Designing a minibinder against a phage minor tail protein

An isoleucine sits on a strand of our target, the minor tail protein from an unclassified Caudoviricetes phage, and side chains from two helices of a 67-residue minibinder gather around it. Every structure and binding outcome here comes from computation rather than experiment.

Target: MTATTARAGRYQDRALDIVKQTHRQDAAGQLEVLGAAPETLAVVLRDPVVTFAEDWAPYVQVSADGVAPVDAAELAKIDPRQAVQLEVKAGYVYDDGEADVQRLALVHLRSRRAVLPDGNMPLVGESAERLAQDAKWLPATITKTFPGVLEAMKFMVNYAQGHTDAVWITTVEPGWRPDLVTSVVLEQGTELWEPLAALALSAGLRLWADEDGAWNLAPKTTLAGVTAAFLKQGPNTTVKKVEDVLSREGWYNAAALTYQWKDAQGVEKSVVGTWSPAAPAGLDAGAGCRTYAADRPGPVSQWQANENARLTVANLSSRGWSYVVDSVAMYWLRPGMTVQVDLANGTTARHIVRRVAFQVAEGTMTVTTREPSNTEES

Starting binder: MKKFRRRIKRYMRRIRKRIKGNKKKEKLAGKLYEYFLRRTHWIRDEEELEYYERLFILNVEEVVREN

The predicted pose of the binder on its target:
């Protein structure tokens, strides 16, 4: 019990401490003005909400209220048109007086509206994908090959971040899949997020920028892993509300992906990737089926197109069964982590976090889950 | 937890020696170190910590090799 409990129940034990003991959720905000003379400005945040959503770009979105500085010079420094970042910290103060407050997110400031003087100042911040959405290729059109997918993405992100190198967190090896990047064309006016996202989809990978500004490239999680939290419905637990959702909205169990591109010689190429549930015959249509169809840029092989269709179905079919859970905040939770949901009626399920929104002032979170793939866990 | 932090701190000392004088690599490796300290702050499960240690080493070594 003890060793197994420590491994599987660690988060649950901390969550029970939060519920049964006096604790205080602290939120702190800082604005980092970057440049020749970098500066940190403290801001008191009211009602900060930090949301992590697996399929969003930007992946991290922050809203909060601040107080407008009375001093005009201080107010002028809070300018989203410049390189300004917003940091939200959150954490716990326990009954023994120990405080444990950590960065929850560091994002790029997108807007500041200030009621003057010294009034409310709503702030909006977003993760670094938005820089790639803002950036359009201004240099002369290039056609370039790369050793592999990772190198192509590093090139484009470097440009999008103002010719600076990003921190990368990836399991993708250098030189992987050179076939997908043999003829990358960047035309003047191209929004950099478009080729980045398209390349990730062609490679069967998820690309995102995280709460520390690091860029991530990895397969989307399809299998349940180590349980990061136990979300138990019942009296004297951390869970306030559970919705059990079964829906065809956004759910698909078959796919047809049409890829079209021009090769290095300008020859039109096309493949269609398909995937449907395994036999018996007839599982690709009928009352139990819903097909996802999309056009995507290549290049991809027929094998990769079919694999991408399989991965698309693995993702979209996982959305047919979800829980929406309101709970005391567990600030370590992120999309891709596994949670166990225990309902009062005895139902138990292990799900993957798809989205988590932290209402920091209330010390609560809303977690949205998806079903993991049907595979053994050991 | 103290064993995990001790291991990655030792590893980072070795890395800093290997990349001394290369400002770009020093900056990126330092950011990776801080990233993984934050990511693992509330993790106590040894299996999870071992996973993050492998991921950390993988990505720092890539920074070292990059030209």

Each trial edits the best binder so far, called the parent sequence.

Binder Glu48, in helix 3, only grazes target Val226. If p.Glu48Leu were the only difference from the parent sequence, would binding remain the same?

Prediction: No, it would increase, and the edit is kept. Leucine rests against target Val226 and Ala228, nonpolar residues that probably suit it better than a carboxylate.

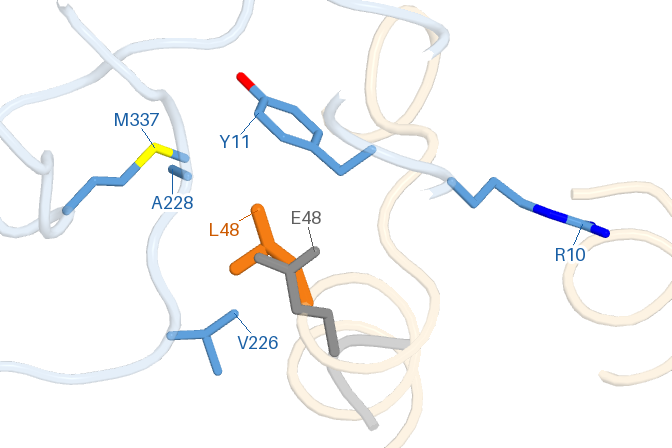
Edit p.Glu48Leu near Val226 and Ala228, with the old side chain gray, the new one orange and target residues blue. The close-ups each come from a single predicted structure, whose polar contacts are dashed; the text goes by what most predictions agree on, which may be fewer bonds.

Binder Arg38 pairs with target Asp212, Ile43 touches target Trp332, and Leu55 lies against that target isoleucine, Ile169. Say we introduce p.Arg38Lys/p.Ile43Trp/p.Leu55Asn: gain, loss, or no real change in binding?

Prediction: A large loss, leaving no reliable bound pose. A polar residue beside Ile169 may be costly, but the edits cannot be separated.

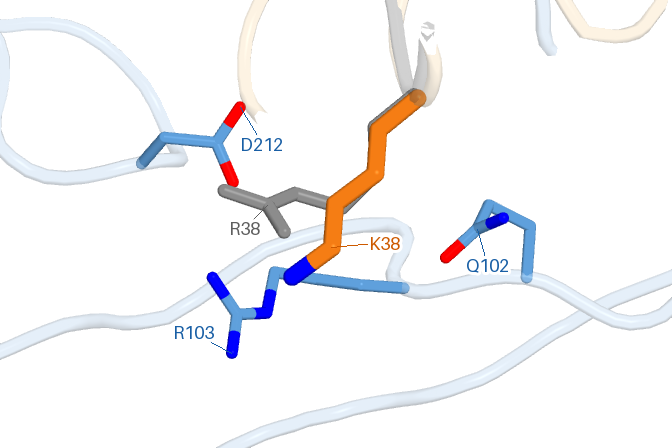
Edit p.Arg38Lys, overlaid on the parent pose, near target Gln102, Arg103 and Asp212.

In helix 2, binder Tyr35 touches target Ile169 and Asp212 and hydrogen-bonds to Asp210; binder Val60 has no lasting target contact. Does p.Tyr35Lys/p.Val60Ala compromise binding?

Prediction: No, it is an improvement, and both edits carry forward. Lys35 still touches Ile169 and forms salt bridges with target Asp210, Glu211 and Asp212. Complementing this acidic patch is the likely reason, though Ala60 may contribute.

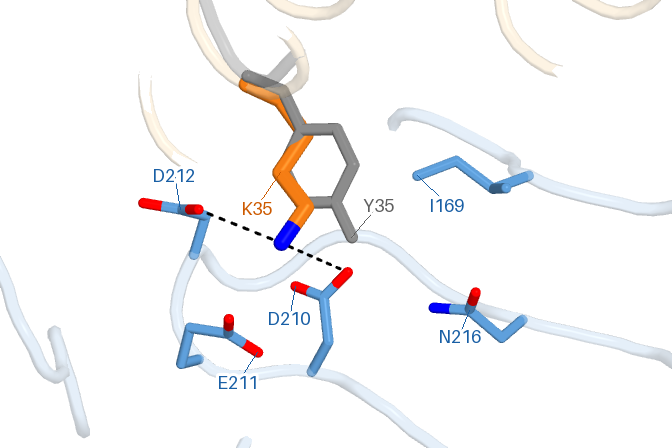
Edit p.Tyr35Lys near target Ile169, Asp210, Glu211 and Asp212.

Binder Arg38 and Arg39 form salt bridges with target Asp212 and Glu211, respectively. Does p.Arg38Asn/p.Arg39Trp help or hurt?

Prediction: It hurts greatly. No dependable complex emerges, perhaps because both positive charges vanish beside the acidic patch, or because tryptophan is too bulky.

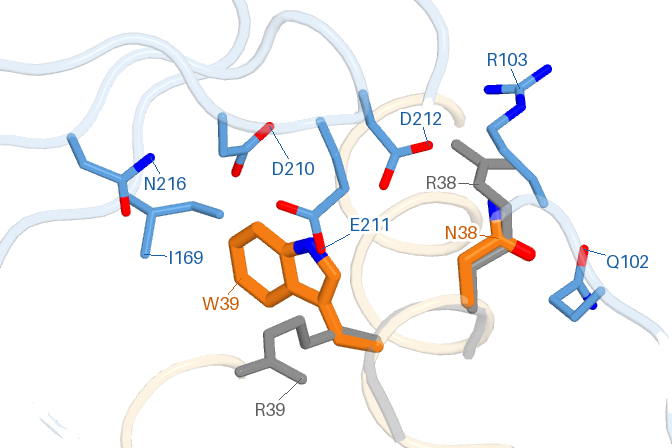
Edits p.Arg38Asn/p.Arg39Trp, overlaid on the parent pose, near target Glu211 and Asp212.

Binder His41 hydrogen-bonds to target Asp100 and touches Gln102, while binder Leu58 rests on target Thr171. What does p.His41Ala/p.Leu58Lys do to complex formation?

Prediction: It is essentially unaffected, so the parent sequence stays. Ala41 keeps only the Gln102 contact, while Lys58 adds hydrogen bonds to the target backbone at Thr170 and Val172. Loss and gain may cancel.

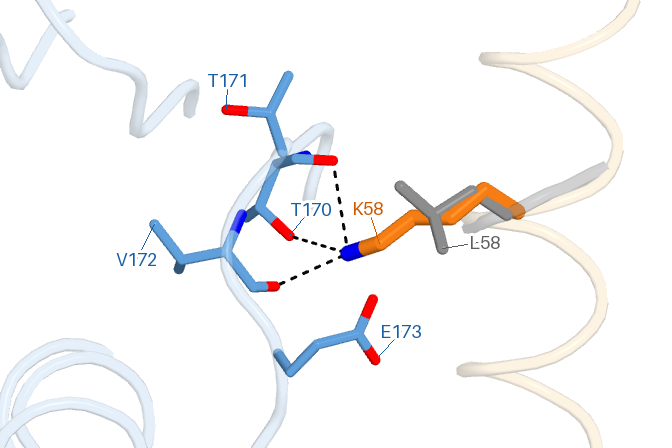
Edit p.Leu58Lys near target Thr170, Thr171 and Val172.

Binder Arg39 pairs with target Glu211, and the binder's loop residue Trp42 nestles among target Tyr92, Tyr331 and Trp332. If p.Arg39Lys/p.Trp42Tyr were the only difference, would binding remain the same?

Prediction: Yes, roughly, and neither edit is kept. Lys39 pairs with target Asp210 instead; Tyr42 preserves the aromatic contacts and a hydrogen bond to the backbone of target Asp100. Similar chemistry seems sufficient.

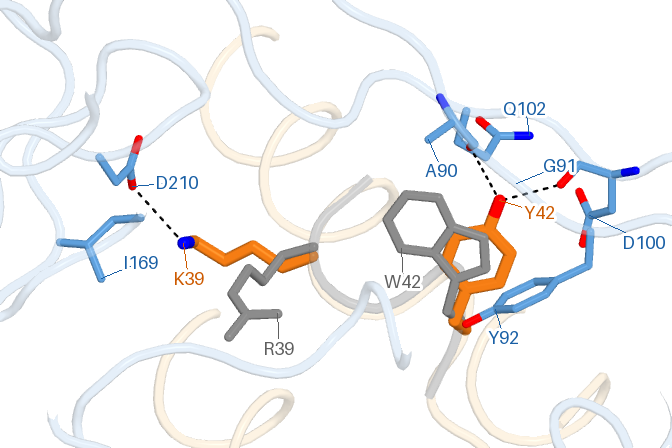
Edits p.Arg39Lys/p.Trp42Tyr near target Tyr92, Asp100 and Asp210.

Return to binder His41, bonded to target Asp100, and binder Leu58, against target Thr171. Say we make p.His41Leu/p.Leu58Pro: gain, loss, or no real change?

Prediction: A large loss, with the binder's placement uncertain. Since both positions have tolerated other edits, suspicion falls on proline, which lacks the backbone hydrogen-bond donor that helix 3 needs.

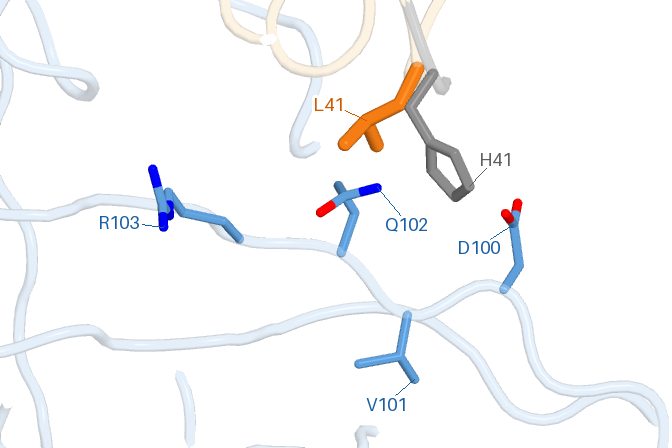
Edit p.His41Leu, overlaid on the parent pose, near target Asp100 and Gln102.

Binder Lys24 pairs with target Asp165, and binder Leu32 covers target Val167 and Ile169. Does p.Lys24Tyr/p.Leu32Pro compromise binding?

Prediction: Yes, severely, and no convincing pose remains. Proline may distort helix 2 at a hydrophobic contact, while tyrosine cannot replace the salt bridge.

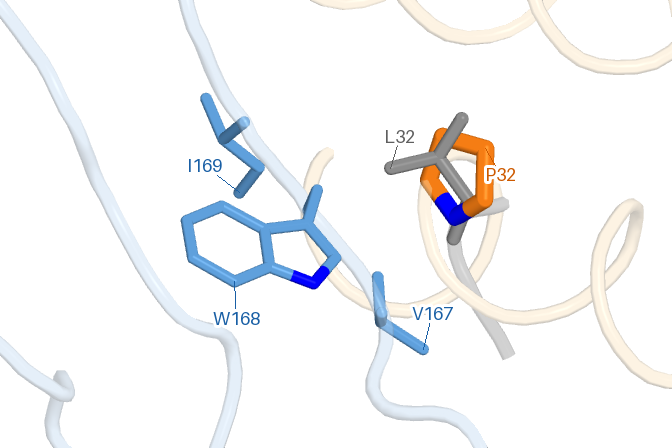
Edit p.Leu32Pro, overlaid on the parent pose, near target Val167 and Ile169.

Again binder Lys24 pairs with target Asp165; binder Lys27 has no regular partner, and Glu62 leans on target Pro174. Does p.Lys24Arg/p.Lys27Arg/p.Glu62Leu help or hurt?

Prediction: It helps, and all three edits join the parent sequence. Arg24 keeps the salt bridge, Arg27 remains unpartnered, and Leu62 still meets Pro174. These contacts do not explain the gain or single out an edit.

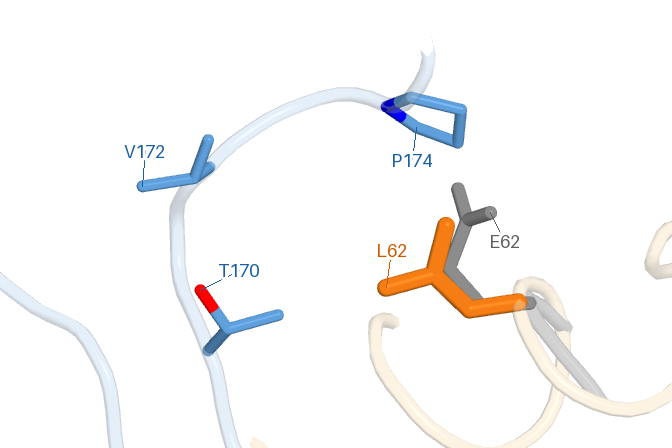
Edit p.Glu62Leu near target Thr170, Val172 and Pro174.

With binder Leu62 now against target Pro174, how does p.Leu62Lys affect complex formation?

Prediction: It is about unchanged, and leucine stays. Lys62 hydrogen-bonds to the target backbone at Thr170 and Val172, but binder Lys35 loses its bridges to target Asp210 and Glu211, possibly an even trade.

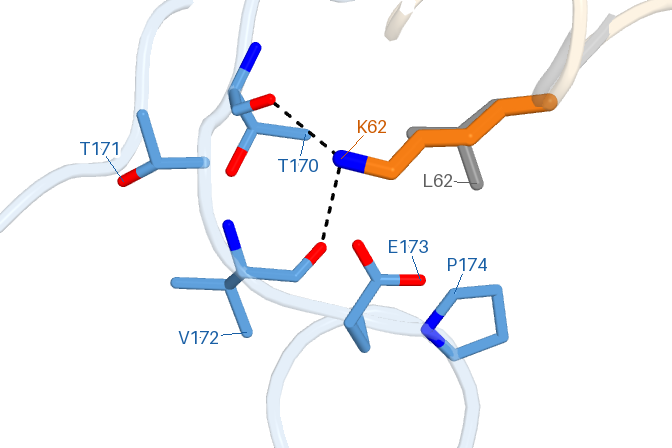
Edit p.Leu62Lys near target Thr170, Val172 and Pro174.

Binder Arg24 and Arg39 pair with target Asp165 and Glu211, respectively. If p.Arg24Asp/p.Arg39Glu were the only difference, would binding remain the same?

Prediction: No, it would decrease sharply, with no trustworthy pose. Both edits point acids toward acids, so repulsion is the likely cause.

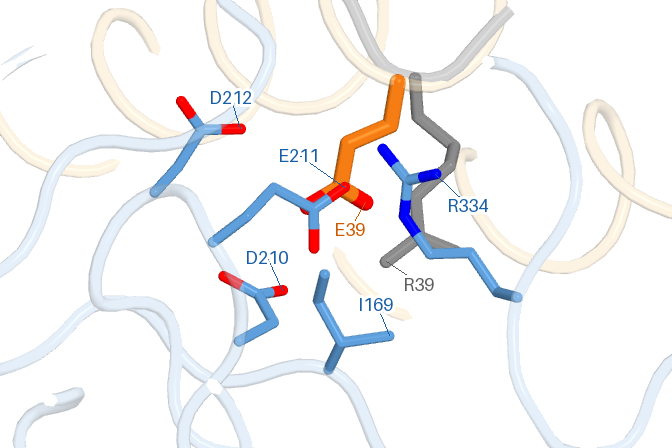
Edit p.Arg39Glu, overlaid on the parent pose, near target Asp210, Glu211 and Arg334.

Binder Lys35 engages the target's acidic patch, Arg38 meets target Gln102, Arg103 and Asp212, and Leu62 touches target Pro174. Say we introduce p.Lys35Asn/p.Arg38Tyr/p.Leu62Asn: gain, loss, or no real change?

Prediction: No real change, and the parent sequence stands. Asn35 hydrogen-bonds to target Asp210, Tyr38 lies against arginine's former neighbours, and Asn62 still touches Pro174. Relief of repulsion from target Arg103 may offset the lost salt bridges.

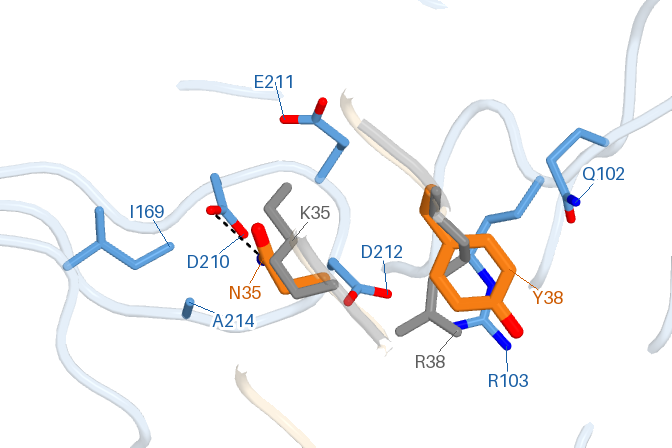
Edits p.Lys35Asn/p.Arg38Tyr near target Arg103, Asp210 and Asp212.

In the current model, binder Leu48 only brushes target Val226 and Ala228. Does p.Leu48Arg compromise binding?

Prediction: Yes, severely, and the binder has no well-defined placement. Such light contacts hardly explain the size of the loss, but a charged side chain may fit this nonpolar spot poorly, as the original glutamate also suggests.

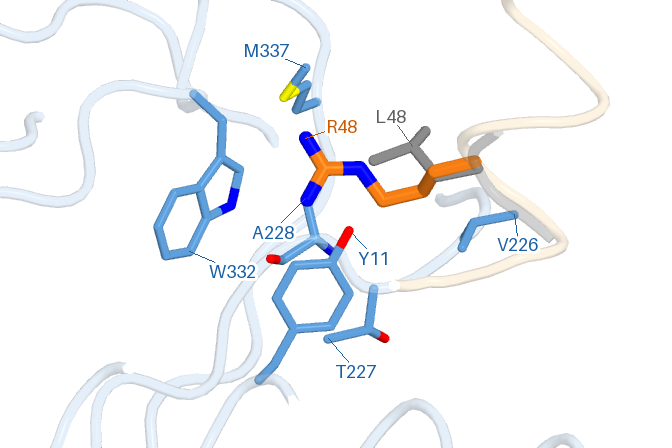
Edit p.Leu48Arg, overlaid on the parent pose, near target Val226 and Ala228.

Binder Asp45 skims target Val226. Binder Leu55 and Asn59 both touch target Ile169, and Asn59 hydrogen-bonds to the backbone of target Thr170. Does p.Asp45Met/p.Leu55Tyr/p.Asn59Leu help or hurt?

Prediction: It hurts greatly, giving no credible complex. Tyrosine may crowd Ile169, and leucine's side chain cannot make the hydrogen bond, though neither effect is isolated.

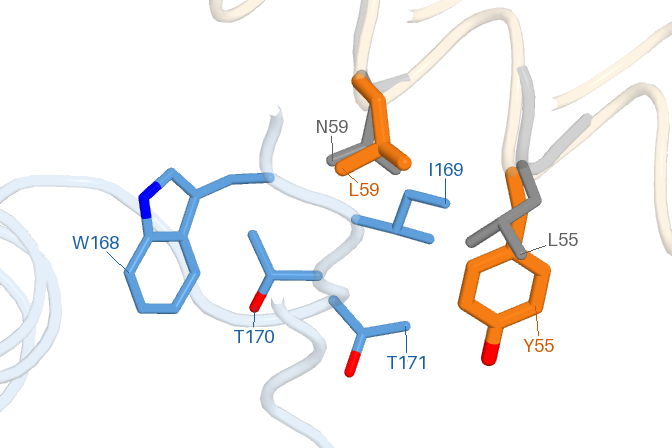
Edits p.Leu55Tyr/p.Asn59Leu, overlaid on the parent pose, near target Ile169 and Thr170.

Binder Glu46 has no consistent target contact, Glu47 touches target Val226, and Asn59 bonds to target Thr170. What does p.Glu46Asp/p.Glu47Met/p.Asn59Asp do to complex formation?

Prediction: It is strongly disfavoured, and the pose is unresolved. Aspartate lacks asparagine's side-chain hydrogen-bond donor, which may matter at Thr170, but the other edits could share responsibility.

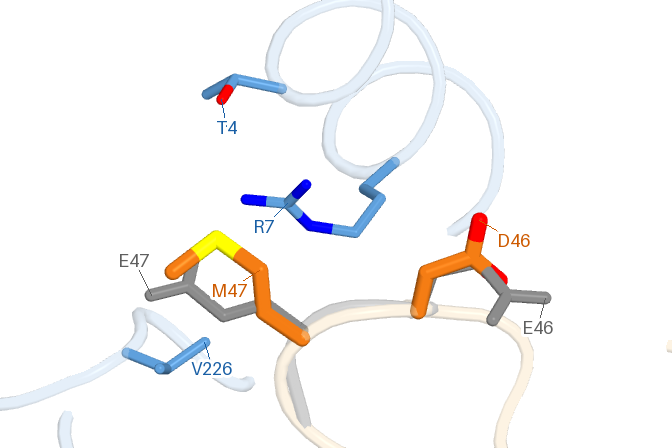
Edits p.Glu46Asp/p.Glu47Met, overlaid on the parent pose, near target Thr4, Arg7 and Val226.

The best design overall carries p.Lys24Arg/p.Lys27Arg/p.Tyr35Lys/p.Glu48Leu/p.Val60Ala/p.Glu62Leu. It is predicted to bind far better than the starting binder, through a confidently modelled interface.

Final binder: MKKFRRRIKRYMRRIRKRIKGNKRKERLAGKLYEKFLRRTHWIRDEELLEYYERLFILNAELVVREN

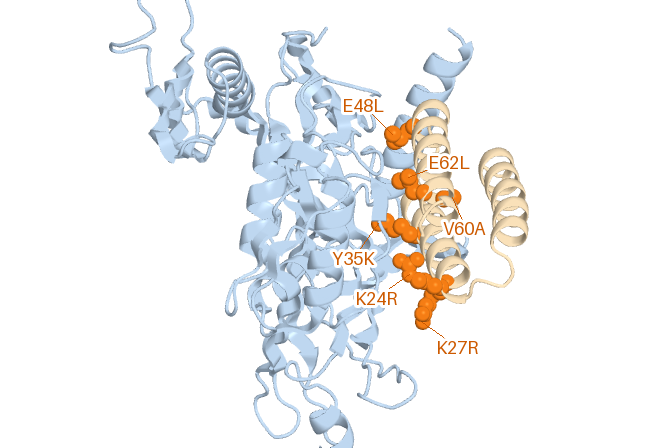
The final complex, target pale blue and binder pale orange, with side chains that differ from the start as orange spheres.

What, then, does this target want? The predictions favour hydrophobic cover for its Val167 and Ile169, supplied by binder Leu32, Phe36 and Leu55, with Asn59 bonding to the adjacent target backbone. They favour positive side chains at binder positions 24, 35 and 39, facing target Asp165 and the acidic patch, although Asn35 is tolerated in one combination. Binder position 42 accepts tryptophan or tyrosine against the target's aromatic cluster, and position 48 prefers leucine to either charged residue tried. Position 62 is more forgiving.

The predictions argue against arginine at binder position 48 and, on the evidence of combined edits, against prolines within helices, acids facing target acids, removing the charges at binder positions 38 and 39 together, and disturbing binder Leu55 or Asn59.